# Mutating a minibinder against a Caulobacter copper-binding protein

The target was a copper-binding protein from an unclassified Caulobacter, possibly a single domain of it.

Target sequence: MRAPLPFAALAAFLALSPPAVSAQAQGGEWSSAQTIEIQLSNYKFEPNTITMRRGQPYRLHLVSTGDHSFSSPKFFAAAQIAPQDAAMVTGGKIEVDKGAPRDVLLIPQQVGTYEFHCTHFMHAPMGMSGHITVQ

Starting binder sequence: QNRRIRELIEEIKRIGQVQMMSLFERKKRLQEQPNNSPRNRRLAELLEKQMDAIEKMQDVLERIAEEFDRQDQQQQ

Every structure here, and every gain, loss or tie, was computed rather than measured.

1. With Phe24Glu, the binder was predicted to bind far more weakly than the starting design, which served as the first template. Phe24, on the binder's first helix, had rested against the target's Tyr43 and Met126, and with glutamate there the complex could not be modelled reliably. A charged carboxylate was probably a poor substitute for a ring between these largely nonpolar side chains.

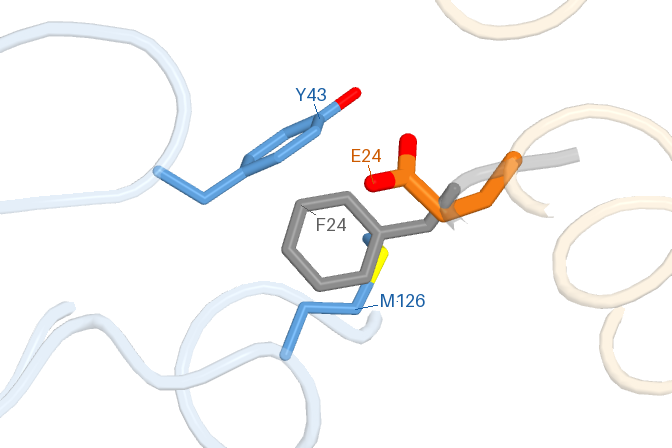
Phe24Glu beside the target's Tyr43 and Met126, with the old side chain in gray, the new one in orange and target residues in blue. Here and below, any dashes link polar atoms that lie close in one sampled model; a bond that most other predictions lack is treated as absent in the text.

2. Glu48Leu and Glu55Tyr together made the modelled interaction much weaker. On the binder's second helix, Glu48 had hydrogen-bonded to the target's Asn42, and Glu55 to its His123. Leucine cannot make such a bond and tyrosine is much bulkier than glutamate, but the variant had no dependable placement to show which mattered.

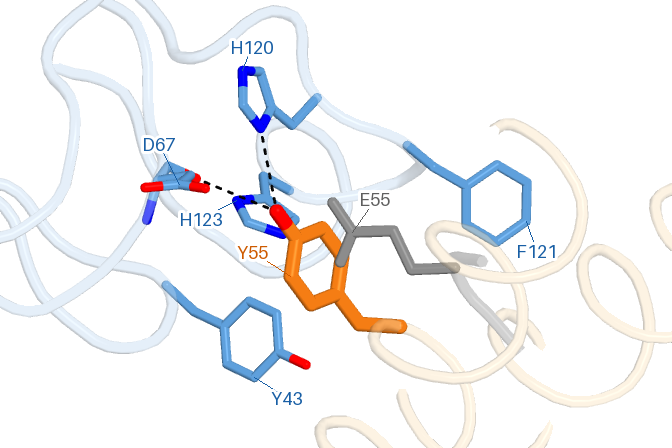
Glu55Tyr among the target's His120, Phe121 and His123.

3. The variant carrying Met20Leu and Met21Leu came out far behind in the prediction. The binder's Met20 had lain across the target's Phe121, Met122 and Met126, while Met21 met Pro125 and Met126. No convincing complex emerged with the leucines. Leucine is also hydrophobic, but it is branched and less flexible, so one or both positions may have needed methionine's shape.

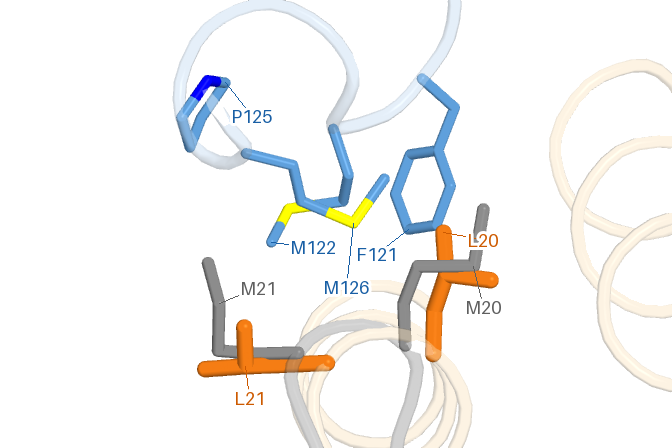
Met20Leu and Met21Leu facing the target's Phe121, Met122, Pro125 and Met126.

4. Pairing Gln17Met with Glu55Pro caused the modelled interface to deteriorate sharply. Gln17, on the first helix, had leaned on the target's Phe121 and Met122, and Glu55 had bonded to its His123. The variant's position on the target was uncertain. Proline lacks the backbone NH that a helix relies on, making it the likelier culprit, though neither mutation was tested alone.

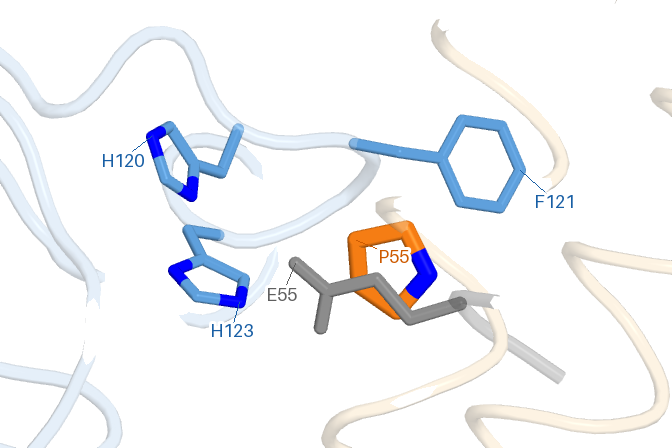
Glu55Pro near the target's His120, Phe121 and His123.

5. Predicted binding was much weaker with Phe24Tyr and Glu48Leu. The binder's Tyr24 kept contact with the target's Met126 and made a hydrogen bond to its backbone, but lost the contact with Tyr43. Leu48 gave up the bond to the target's Asn42 and only grazed Asn42 and Tyr43. The new bond apparently could not make up for a looser hold on those neighbors.

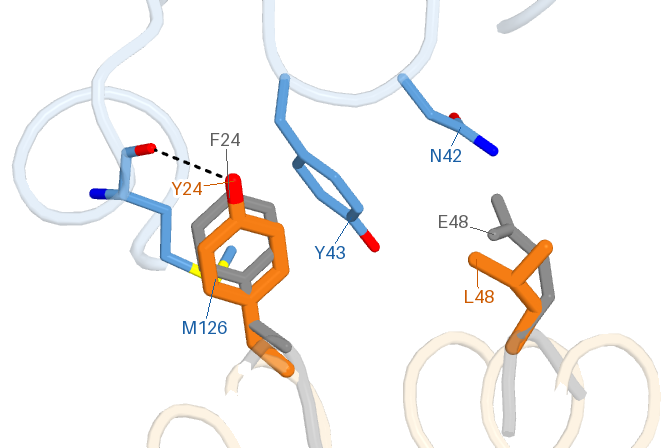
Phe24Tyr and Glu48Leu with the target's Asn42, Tyr43 and Met126.

6. Phe24Arg with Glu55Arg also fell far behind the template in the prediction, and gave no trustworthy binding arrangement. One arginine replaced the ring that had met the target's Tyr43 and Met126, and the other replaced the carboxylate bonded to its His123. A long, positively charged side chain could plausibly have been a misfit at either site.

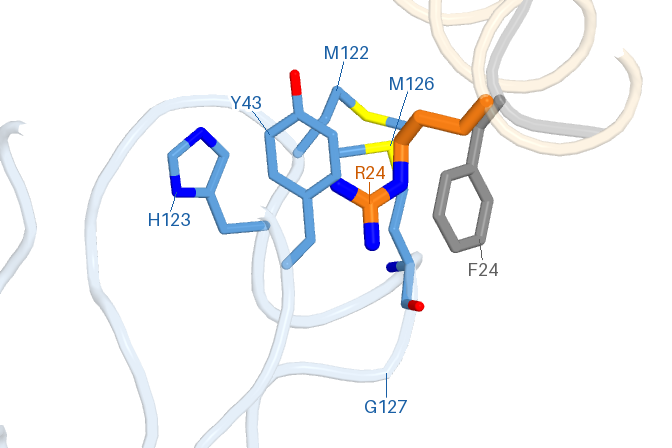
Phe24Arg, overlaid on the template's pose, near the target's Tyr43, Met122, His123 and Met126.

7. The combination of Glu55Thr and Glu62Met was predicted to bind more tightly and became the template. Thr55 lost the hydrogen bond to the target's His123 but nestled against both His120 and His123. Met62, farther along the second helix, made no lasting contact at this stage, just like the glutamate before it. Elsewhere, the binder's Asp52 gained a bond to the target's Asn42, and Asp59 bonded to His120 and the backbone of Phe121, while Met21 left Pro125 and Met126. The shorter threonine may have let the helix settle closer, although Met62 could also have contributed.

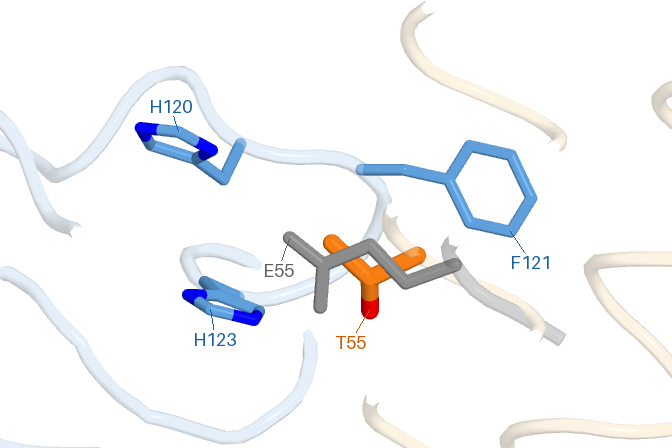
Glu55Thr beside the target's His120, Phe121 and His123.

8. Glu48Asp plus Ile54Glu weakened the modelled interaction. Aspartate kept the charge of Glu48 but seemed too short, losing the bond to the target's Asn42 and only skimming Asn42 and Tyr43. The binder's Ile54 had brushed the target's Phe121, whereas Glu54 found no regular partner. Thr55 traded its close fit against the target's His123 for a hydrogen bond, and Asp59 lost its bond to His120. Either mutation could have driven the decline.

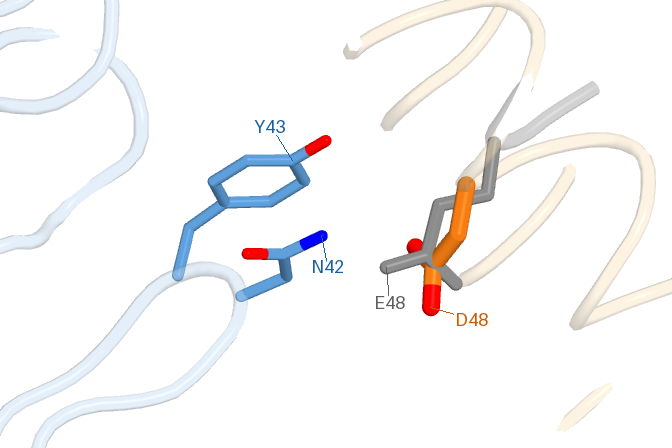
Glu48Asp next to the target's Asn42 and Tyr43.

9. On its own, Gly16Leu left the binder predicted to bind far more weakly. Gly16, on the first helix, had made only glancing contact with the target's Phe121, and the leucine variant could not be placed with confidence. This template may have had no room for another large side chain near that ring.

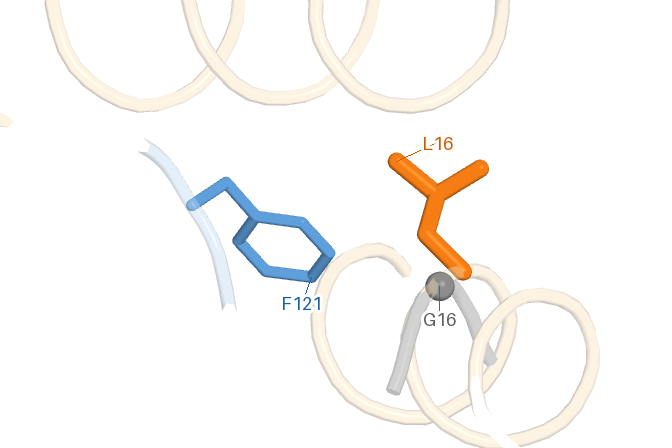
Gly16Leu, overlaid on the template's pose, beside the target's Phe121.

10. Glu48Gln made essentially no difference to predicted binding, so the template stayed. Where Glu48 had bonded to the target's Asn42, Gln48 bonded to Tyr43, and the binder's Asp52 also lost its bond to Asn42. Glutamine has glutamate's length without its charge, which suggested that reach and hydrogen bonding mattered more here than charge.

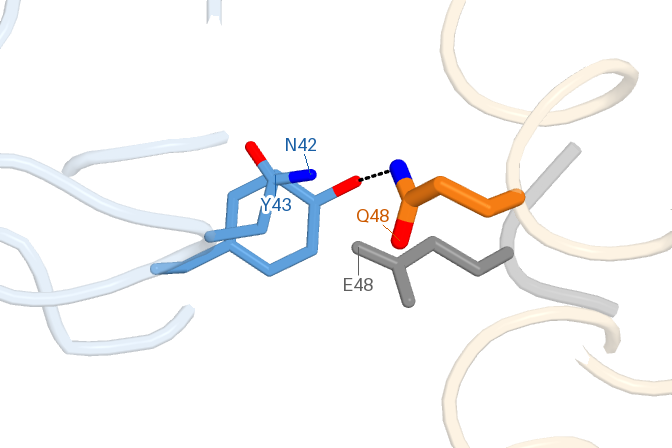
Glu48Gln with the target's Asn42 and Tyr43.

11. The modelled interface deteriorated badly with Thr55Arg. Threonine had fitted against the target's His120 and His123, while arginine yielded no reliable complex. This time the mutation stood alone, so the loss could be assigned to position 55. Arginine's bulk, its positive charge or both probably suited the histidines poorly, given that the template had earlier accommodated glutamate there.

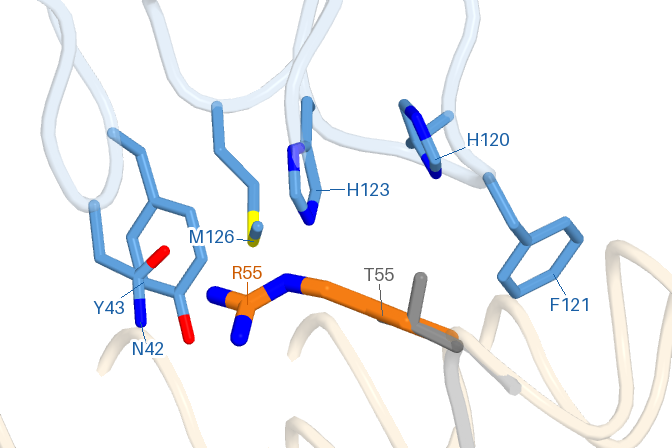
Thr55Arg, overlaid on the template's pose, near the target's His120, Phe121 and His123.

12. Gln58Gly came out ahead in the prediction and was carried forward. Gln58, on the second helix, had pressed against the target's Phe121, which glycine hardly reached. However, the binder's Lys13 now met that ring and Thr55 gained a hydrogen bond to the target's His123, while Met20 lost contact with Phe121. Glycine usually destabilizes a helix, so the gain suggested that making space around Phe121 was worth the cost.

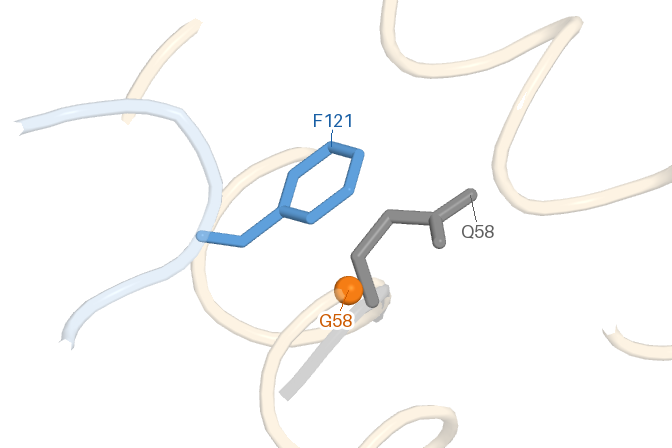
Gln58Gly facing the target's Phe121.

13. With Gln17Ala and Met51Leu, the modelled interaction got stronger, and both mutations entered the template. Ala17 kept contact with the target's Met122 but no longer reached Phe121. Leu51, on the second helix, sat against the target's Tyr43 as methionine had. The binder's Met20 regained Phe121, while Ile54 lost it. A smaller residue at 17 may have eased crowding, and both new residues favor helices, but their contributions could not be separated.

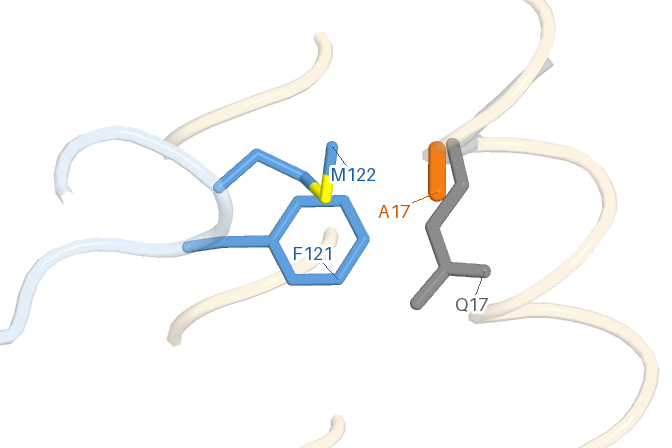
Gln17Ala beside the target's Phe121 and Met122.

14. Lys13Leu together with Glu48Gln finished about level with the template in the prediction, and neither was kept. Leu13 lay against the target's Phe121 as lysine had, suggesting that a hydrocarbon chain was enough for that contact. Glu48 had by now been bonding to both Asn42 and Tyr43 of the target, whereas Gln48 held only Tyr43. The binder's Leu51 also slipped away from Tyr43, with no clear net cost.

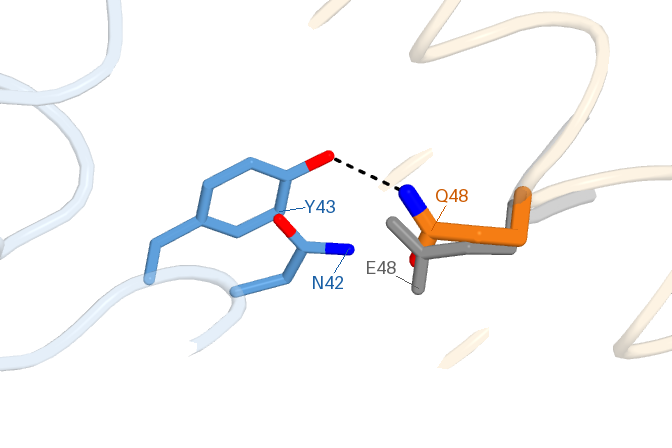
Glu48Gln near the target's Asn42 and Tyr43.

15. Leu8Ile and Gly16Leu left the modelled interaction roughly unchanged, and the template was retained. Binder position 8 had no persistent contact with the target before or after. Leu16 rested on the target's Phe121, which glycine had only grazed, and Ile54 returned to that ring too. The same leucine had been very damaging in variant 9. The intervening Gln58Gly and Gln17Ala may have made room for it, although Met51Leu and Leu8Ile also distinguished the two designs.

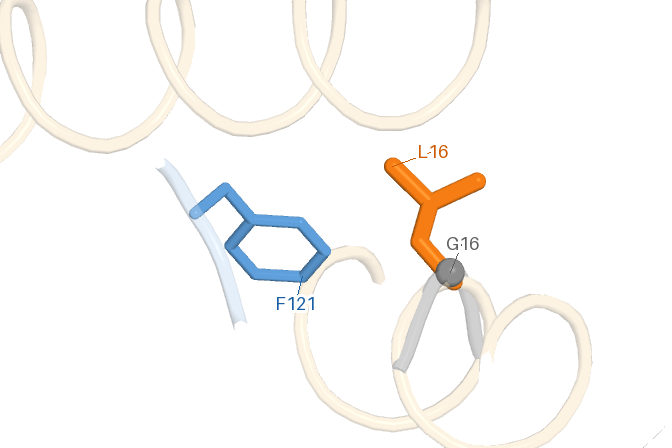
Gly16Leu alongside the target's Phe121.

16. Tried alone on the current template, Glu48Gln was predicted to bind about as well and was not adopted. Gln48 preserved the hydrogen bonds to the target's Asn42 and Tyr43. The binder's Met21 picked up contact with the target's Met126, while Leu51 lost Tyr43. Once again, a neutral side chain of the same length appeared to do glutamate's job.

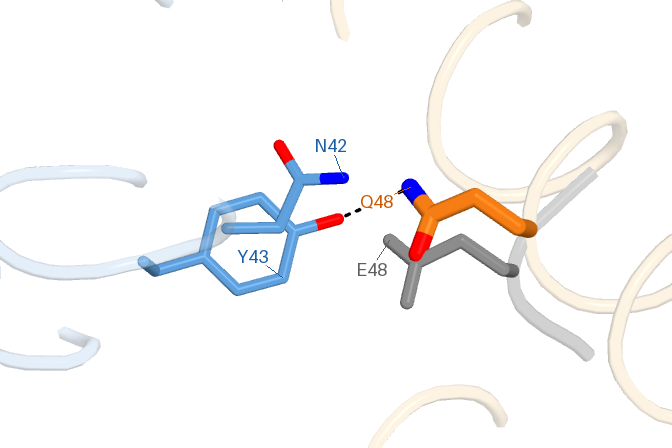
Glu48Gln and the target's Asn42 and Tyr43.

The best design overall was variant 13, which carried Gln17Ala, Met51Leu, Glu55Thr, Gln58Gly and Glu62Met. It came out far ahead of the starting design in the prediction, and its interface was modelled with confidence.

Final binder sequence: QNRRIRELIEEIKRIGAVQMMSLFERKKRLQEQPNNSPRNRRLAELLEKQLDAITKMGDVLMRIAEEFDRQDQQQQ

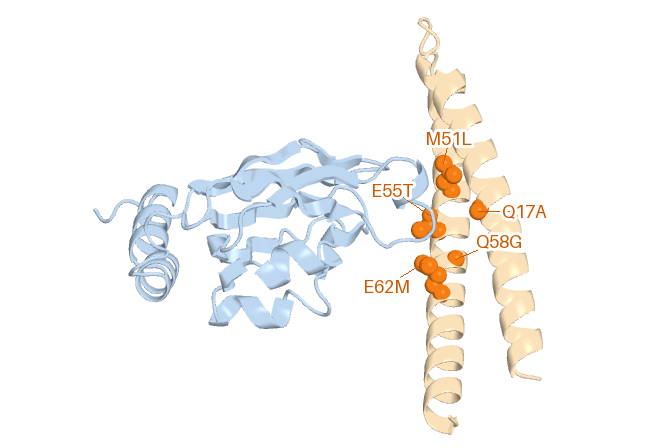
The whole final complex, with the target in pale blue, the binder in pale orange and side chains that differ from the start as orange spheres.

For this target, the predictions favored a hydrophobic surface covering its Tyr43, Phe121, Met122 and Met126. In the final binder, Met20 spanned the last three, Phe24 met Tyr43 and Met126, Leu51 added to Tyr43, and Met21 touched Met122. Lys13 and Met62 both reached Phe121. Nearby, small residues were preferred: glycine at binder position 58 and, on less direct evidence, alanine at 17.

The polar contacts came from the second helix. Binder position 48 suited glutamate or glutamine, long enough to hydrogen-bond with the target's Asn42 or Tyr43. A compact threonine at 55 bonded to the target's His123, and Asp59 bonded to His120 and the backbone of Phe121.

The predictions argued most directly against glutamate at binder position 24, arginine at 55, and leucine at 16 while its surroundings were still bulky. Other poor performers appeared only in pairs and carry less certain blame: leucine at 20 and 21, tyrosine or arginine at 24, leucine or aspartate at 48, glutamate at 54, and tyrosine or proline at 55. Overall, the models favored keeping the hydrophobic core of the interface and leaving space around the target's Phe121 and its neighboring histidines.